Engineer: The target is an immunoglobulin-like domain of human KIAA0992 protein. The site covers several beta strands and nearby loops, and the binder is a nanobody, numbered sequentially along its chain.

Target: GSSGSSGFRPHFLQAPGDLTVQEGKLCRMDCKVSGLPTPDLSWQLDGKPVRPDSAHKMLVRENGVHSLIIEPVTSRDAGIYTCIATNRAGQNSFSLELVVAAKESGPSSG

Starting nanobody: QVQLVESGGGLVQPGRSLRLSCAASGYSIKYRPLAWYRQAPGKQRELVASILSNVPPEYADSVKGRFTISRDNGKNTVYLQMNSLKPEDTAVYYCNVNSPKYWGQGTQVTVSS

This is the structural model for those sequences.
């Protein structure tokens, strides 16, 4: 006989809204997702995968919380981020827009 | 304020087609994940179709090959083309933009002789 276990597609319980972050600062995008089996998450910027590197870190925390941390934020980080959660029962996603504000550094002589 | 307004529902005979529309205002659907859900009386709400960024649309097995989800970013509108309708498709259909954020009020689709 089968185990009778059932899963369910990912559901985002919490997701960030659109953000404005000053260039050079830290941007943190936290979400909370449920799903059985535990979903795998990936992040895209304007349809391209965001790959981990020294400025882009992806953290898996307790209780279904996931984070994308960007430090330092540059103008190339601006755009539409999509977080995609996938398990064998299906997938789900959310998106947010990151606007990167220029540093305010006018000339001191001005 | 963000509004999602569904339209296009109604009473149709089996085998016919309907196109549902979901017009968004106050919020751009461009690049946002989109979905249609449905809920029949006494049943749980279920996913019907979704567009997730940069992947092909996904469909519930019960509608695959008959329903098509699409978007028109210029009109800020999500569509669900429903062909070869069956009595089992009778439900209130809900538009969803950027789960878990925005939901429409629902539009009734009734398929009966």
């Amino acid at each position: 006989g089968s185990s009778g276990s059932s899963g369910f597609r990912p559901h985002f319980l919490q997701a960030p809204g659109d953000l404005t972050v000053q260039e050079g600062k830290l941007c943190r995008m936290d979400c909370k997702v449920s799903g059985l089996p535990t979903p795998d998450l990936s992040w895209q910027l304007d349809g391209k995968p965001v790959r981990p590197d020294s400025a882009h870190k992806m953290l898996v925390r307790e209780n279904g919380v996931h984070s994308l941390i960007i430090e330092p934020v540059t103008s190339r980080d601006a755009g539409i981020y999509t977080c995609i959660a996938t398990n064998r029962a299906g997938q789900n996603s959310f998106s947010l827009e990151l606007v990167v504000a220029a540093k305010e550094s006018g000339p001191s002589s001005g | 304020q963000v509004q999602l307004v569904e339209s296009g529902g109604g009473l149709v005979q089996p085998g016919r087609s309907l196109r549902l529309s979901c017009a968004a205002s106050g919020y751009s659907i461009k690049y946002r994940p989109l979905a249609w859900y449905r809920q029949a009386p006494g049943k749980q709400r279920e996913l019907v179709a979704s567009i997730l960024s940069n992947v092909p649309p996904e469909y519930a097995d019960s509608v695959k090959g008959r329903f098509t989800i699409s978007r028109d970013n210029g009109k800020n509108t999500v569509y669900l083309q429903m062909n070869s309708l069956k009595p089992e498709d009778t439900a209130v259909y809900y538009c969803n933009v950027n789960s878990p954020k925005y939901w429409g009020q629902g539009t009734q689709v009734t398929v009966s002789s």

What does P33H+P100L do to the binder?

Analyst: All structures and binding effects here come from a prediction model, not from laboratory measurement. In CDR1, P33 rests on target S93, F94 and S95, while P100 in CDR3 has no steady partner. The mutant shows a large predicted loss. It has no reliable placement, perhaps because histidine cannot fit where the compact proline sits.

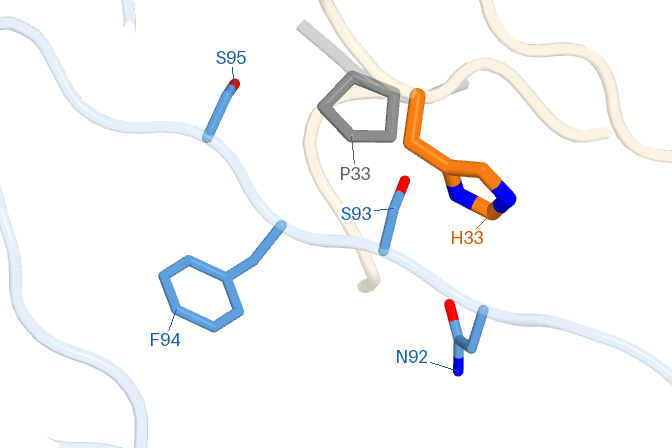
P33H is shown with the old side chain gray, the new one orange, and target N92, S93, F94 and S95 blue. Each close-up shows one of several predicted models, with close polar atoms joined by dashes; the description keeps to bonds found in a majority of the models.

Engineer: And R32N+E58L?

Analyst: R32 in CDR1 hydrogen-bonds to target S95, and E58 in CDR2 lies against target Q91. Computed binding goes down sharply. No dependable pose emerges; asparagine may lack arginine's reach, though either mutation could be responsible.

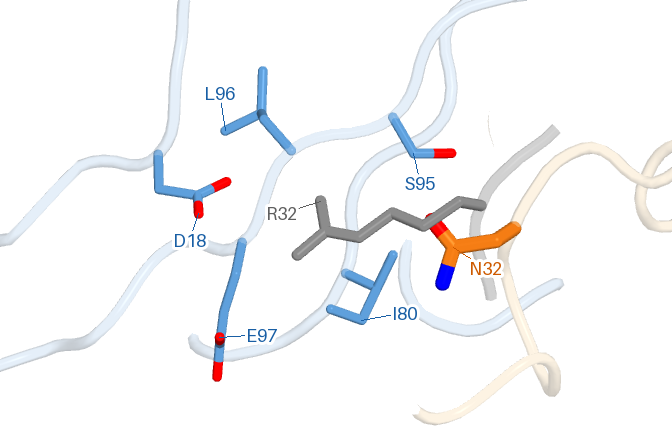
R32N is shown near target I80, S95 and E97.

Engineer: What about R32L+E58R, at the same positions?

Analyst: With the same S95 and Q91 contacts on the target at stake, predicted binding is greatly reduced. The placement is uncertain, so removing one charge cannot be separated from reversing the other.

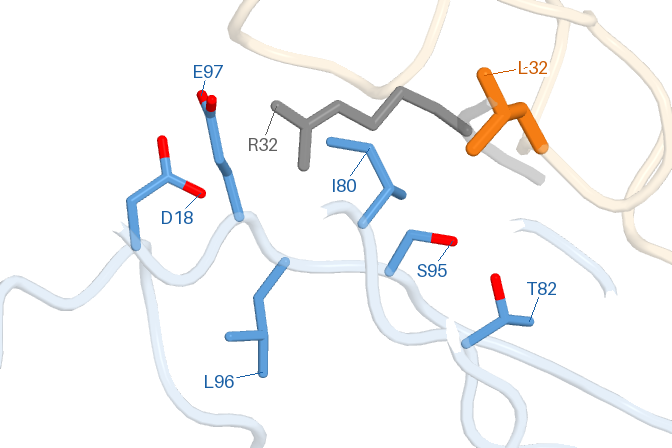
R32L appears with target I80, S95 and E97.

Engineer: How does P33D+E58D fare?

Analyst: P33 covers target S93 through S95, and E58 meets target Q91. This is expected to be a much weaker binder. No clear complex forms, possibly because burying aspartate against the strand is costly.

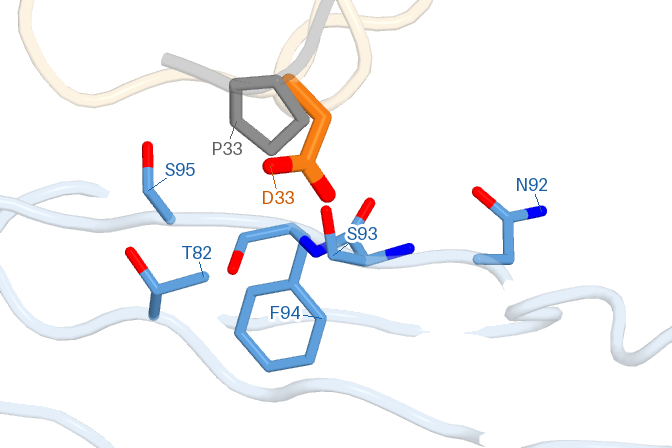
P33D is overlaid on the parent's pose beside target S93, F94 and S95.

Engineer: What happens with N54M+N98A?

Analyst: N54 hydrogen-bonds to the backbone of target G47, and N98 to both backbone and side chain of target S95. The predicted loss is large. The pose is unresolved, plausibly because neither replacement offers an amide's hydrogen bonding.

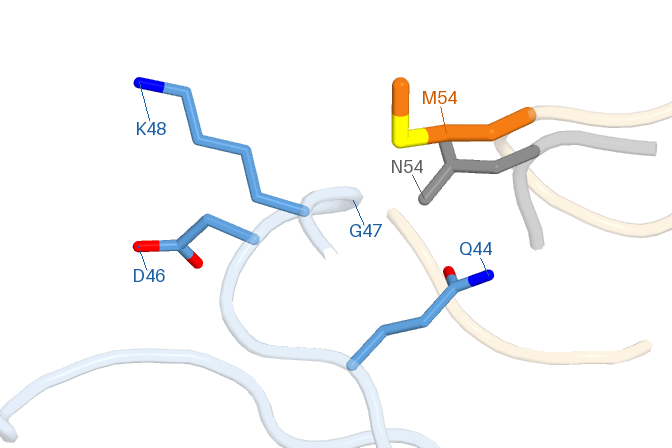
N54M is overlaid on the parent's pose near target Q44, D46 and G47.

Engineer: And S53N+K101Q?

Analyst: S53 sits against target T82, while K101 grazes target P16 and G17. Computed binding falls steeply. Without a trustworthy pose, the contacts cannot say why.

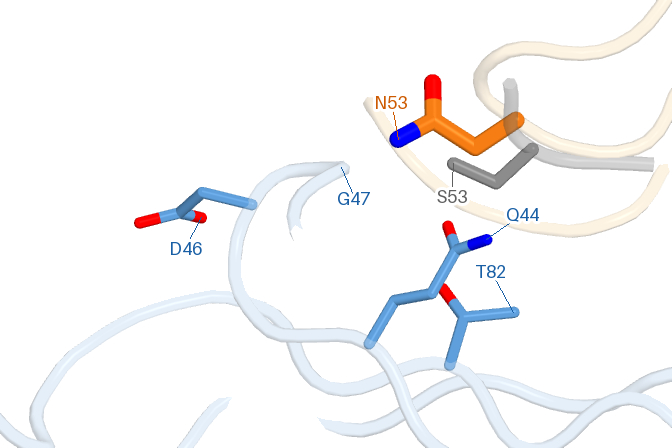
S53N is overlaid on the parent's pose by target Q44, G47 and T82.

Engineer: What does R32H+V55Q do?

Analyst: R32 bonds to target S95, and V55 only brushes target Q91. Predicted binding is reduced. The binder has no settled position; histidine may be a poor substitute for a long cation, but V55Q could also contribute.

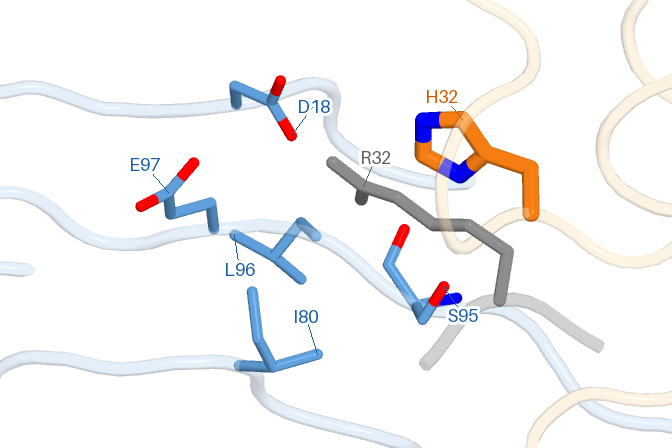
R32H is drawn with target I80, S95 and E97.

Engineer: How about V55L+P100N?

Analyst: V55 skims target Q91, and P100 has no lasting contact. There is a predicted gain, and this mutant becomes the parent sequence. L55 still skims Q91 and N100 finds no steady partner, so the contacts leave the gain unexplained.

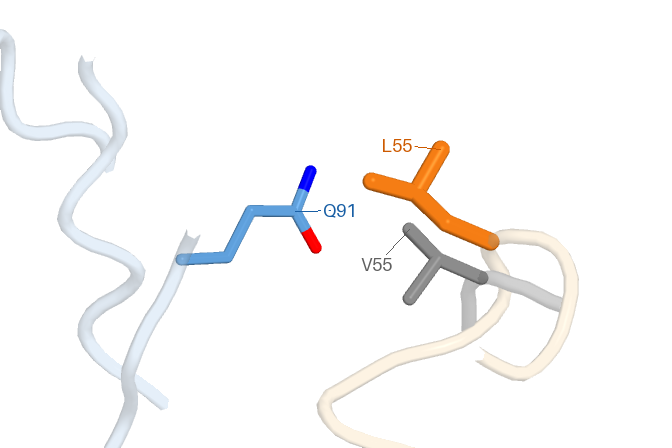
V55L is shown beside target Q91.

Engineer: What comes of L52I+S99G?

Analyst: L52 lies on target Q91 and N92 and makes a backbone hydrogen bond to S93; S99 grazes target N92 and S93. Predicted binding is essentially unchanged, so the parent sequence stays. I52 touches target I84 and Q91 through S93, while G99 makes little contact. Binder P33 gains target S95 as Y31 loses target G47, so the changes may cancel.

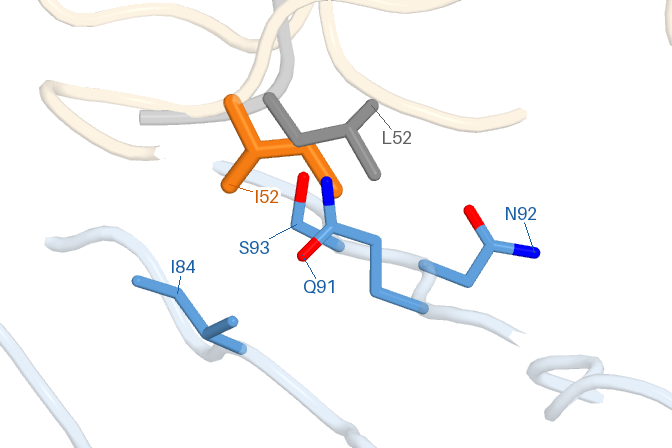
L52I appears with target I84, Q91, N92 and S93.

Engineer: And R32F+E58D?

Analyst: R32 now leans on target I80 as well as bonding to S95, and E58 brushes target Q91. Computed binding goes far down. No pose is convincing; a rigid ring may not replace a flexible, charged arm, although E58D confounds that reading.

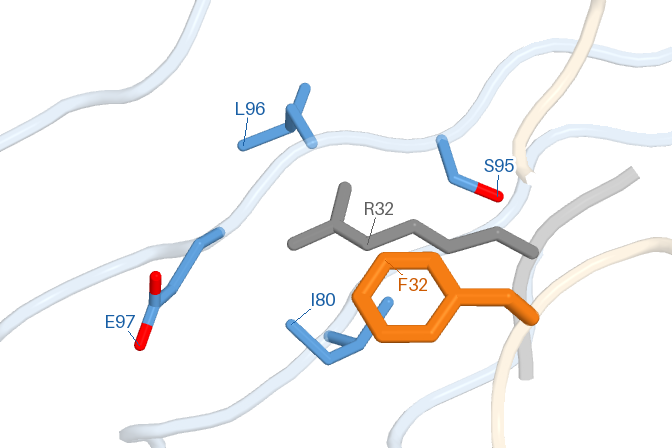
R32F is shown near target I80, S95 and E97.

Engineer: What about L52I+S53T?

Analyst: L52 runs along target Q91 through S93, and S53 now touches target I84. Predicted binding is improved, and both mutations enter the parent sequence. I52 contacts target I84, Q91 and S93, while T53 meets target G47 and makes a backbone hydrogen bond to Q44. Binder S99 also reaches target F94. The two beta-branched residues may steady CDR2 against the sheet. L52I gives no gain alongside S99G, which hints that threonine matters without isolating it.

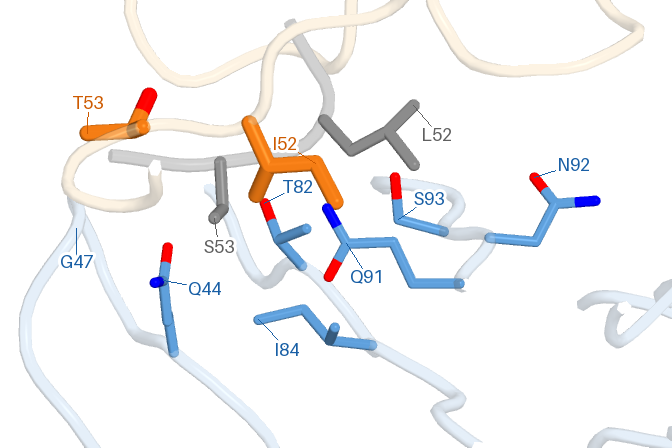
L52I+S53T is drawn with target Q44, G47, I84 and S93.

Engineer: How does K30Y+Y31R fare?

Analyst: K30 grazes target I80; Y31 lies on target D46 and I80, with a backbone hydrogen bond to T82. The mutant is expected to be a weaker binder. Y30 stays peripheral, while R31 still touches target D46 and I80 and bonds to the D46 backbone. Binder R32 gains a salt bridge to target D18, but T53 loses its bond to target Q44. The new polar contacts perhaps cannot repay that loss and the missing ring at 31.

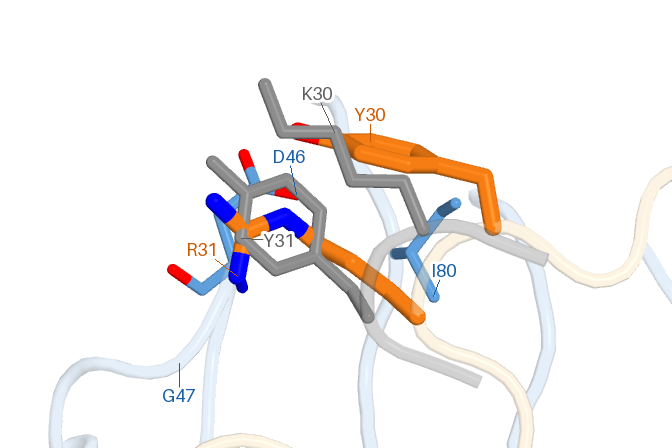
K30Y+Y31R appears with target D46, G47 and I80.

Engineer: And I52S+T53I?

Analyst: I52 covers target I84, Q91 and S93, and T53 engages target Q44 and G47. Computed binding goes down. S52 hydrogen-bonds to target S93, I53 touches target G47 and T82, and binder N54 now bonds to Q44. Giving up the nonpolar contact between position 52 and target I84 may outweigh these additions.

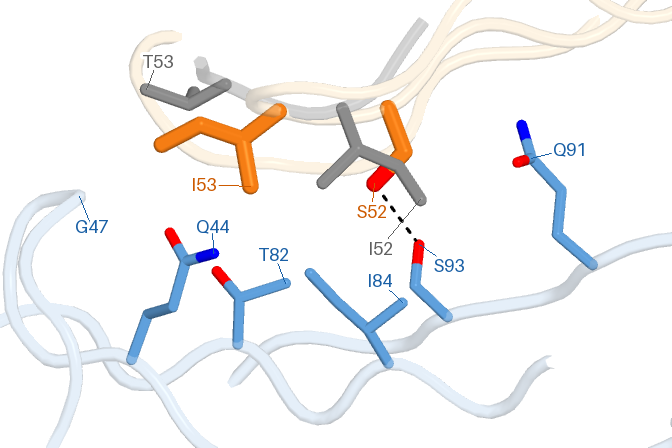
I52S+T53I is shown with target G47, T82, I84 and S93.

Engineer: What does P33S+S99Q do?

Analyst: P33 spans target S93 through S95; S99 bonds to the target's S93 backbone and touches F94. A large predicted loss follows. S33 scarcely reaches the strand, Q99 turns to target F12 and bonds to its backbone, and T53 loses its bond to target Q44. Losing proline's snug fit is a likely contributor.

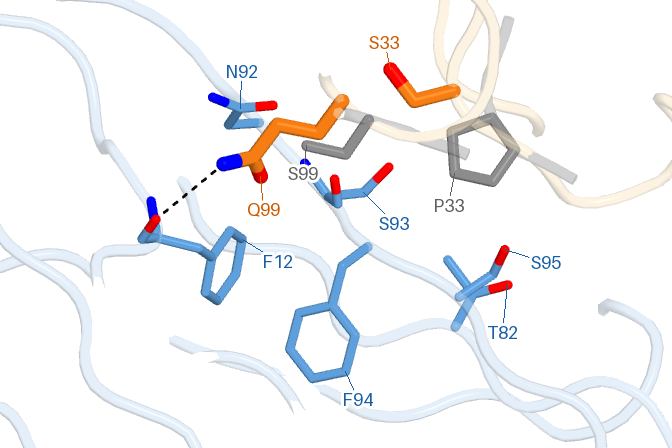
P33S+S99Q is drawn with target F12, S93, F94 and S95.

Engineer: How about R32F+I52F?

Analyst: R32 contacts target I80 and S95, and I52 target I84, Q91 and S93. Predicted binding is heavily reduced. The complex is poorly defined, suggesting that one or both rings are hard to accommodate.

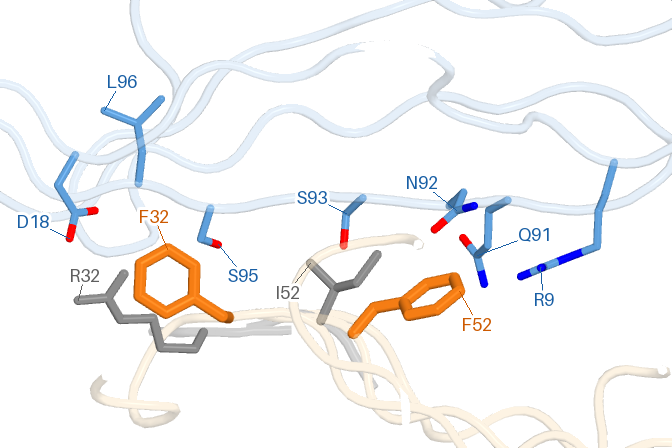
R32F+I52F appears with target D18, Q91, S93 and S95.

Engineer: What happens with Y31F+L55G?

Analyst: Y31 engages target D46, I80 and T82, and L55 now rests on target I84. This is expected to be a far weaker binder. F31 keeps those contacts and adds target G47, but G55 has no steady contact and T53 loses its bond to target Q44. That points toward glycine removing hydrophobic cover and loosening CDR2, though tyrosine's hydroxyl could matter too.

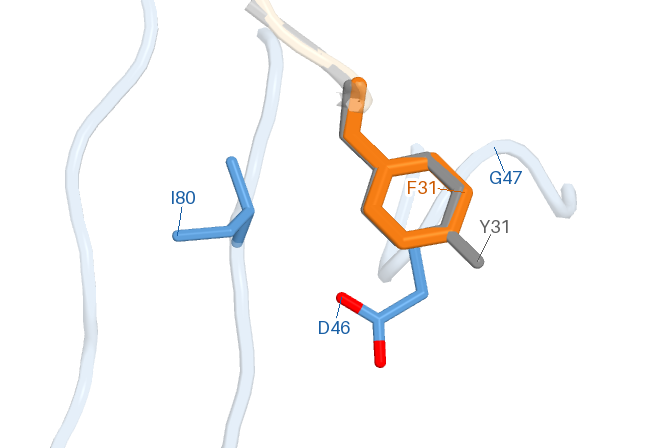
Y31F is shown beside target D46, G47 and I80.

Engineer: And Y31T+P33I?

Analyst: Y31 meets target D46, I80 and T82, and P33 target S93 through S95. Computed binding drops a long way. No reliable pose remains, perhaps because CDR1 loses two rings that shape its contact surface.

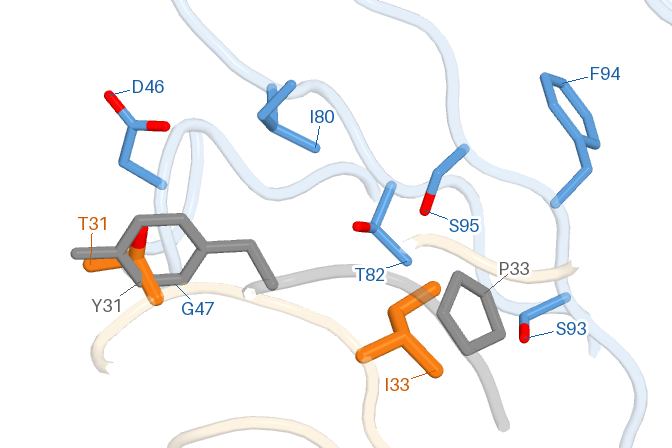
Y31T+P33I is drawn with target D46, I80, S93 and S95.

Engineer: What about L55I+S99G?

Analyst: L55 sits on target I84, while S99 bonds to the target's S93 backbone and touches F94. The result is a predicted gain, and both mutations are kept. I55 stays on target I84, and G99 only brushes target S93 and F94. Binder R32 loses its bond to target S95, and I52 its contact with target Q91. The contacts do not explain the improvement; S99G gives no gain alongside L52I, so isoleucine's shape at 55 may help.

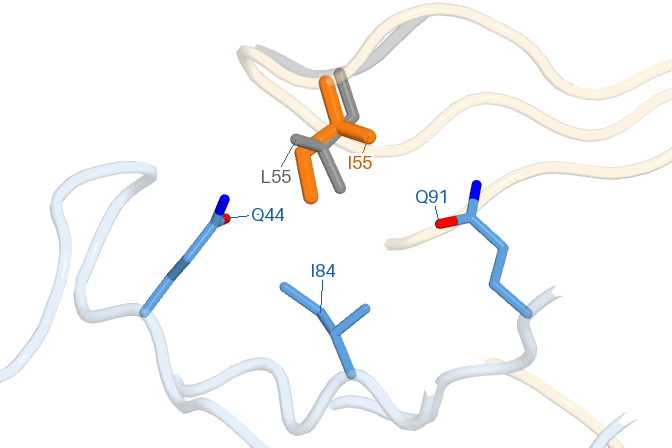
L55I appears with target Q44, I84 and Q91.

Engineer: Which design is best overall?

Analyst: The one carrying L52I+S53T+V55I+S99G+P100N, with a large predicted gain over the start and a confidently modelled interface.

Final nanobody: QVQLVESGGGLVQPGRSLRLSCAASGYSIKYRPLAWYRQAPGKQRELVASIITNIPPEYADSVKGRFTISRDNGKNTVYLQMNSLKPEDTAVYYCNVNGNKYWGQGTQVTVSS

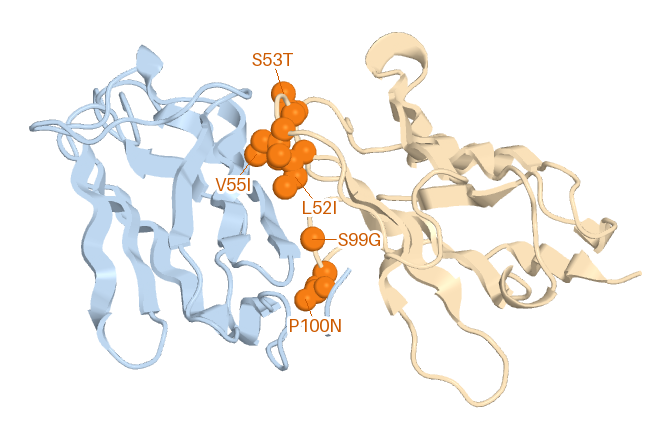
The final complex shows the target pale blue, the binder pale orange, and side chains differing from the start as orange spheres.

Engineer: What does this target want from a binder?

Analyst: In CDR1, the predictions favor aromatic Y31 over target D46 and I80, and compact P33 against target T82 and S93 through S95. Between them, long, positive R32 lies on target I80 and ends up in a salt bridge with E97.

In CDR2, they favor branched hydrophobic I52 and I55 around target I84, with small T53 bonding through its backbone to target Q44. Polar N54, E58 and N98 hydrogen-bond to the target backbone at G47, Q91 and S95, respectively. Glycine at binder position 99 and asparagine at 100 are accommodated with little contact.

Every mutant pairs two mutations, so single-position rules are inferences. Still, the predictions argue against replacing binder Y31, R32 or P33, removing the amides at 54 and 98 together, placing serine or phenylalanine at 52, or stripping 55 down to glycine.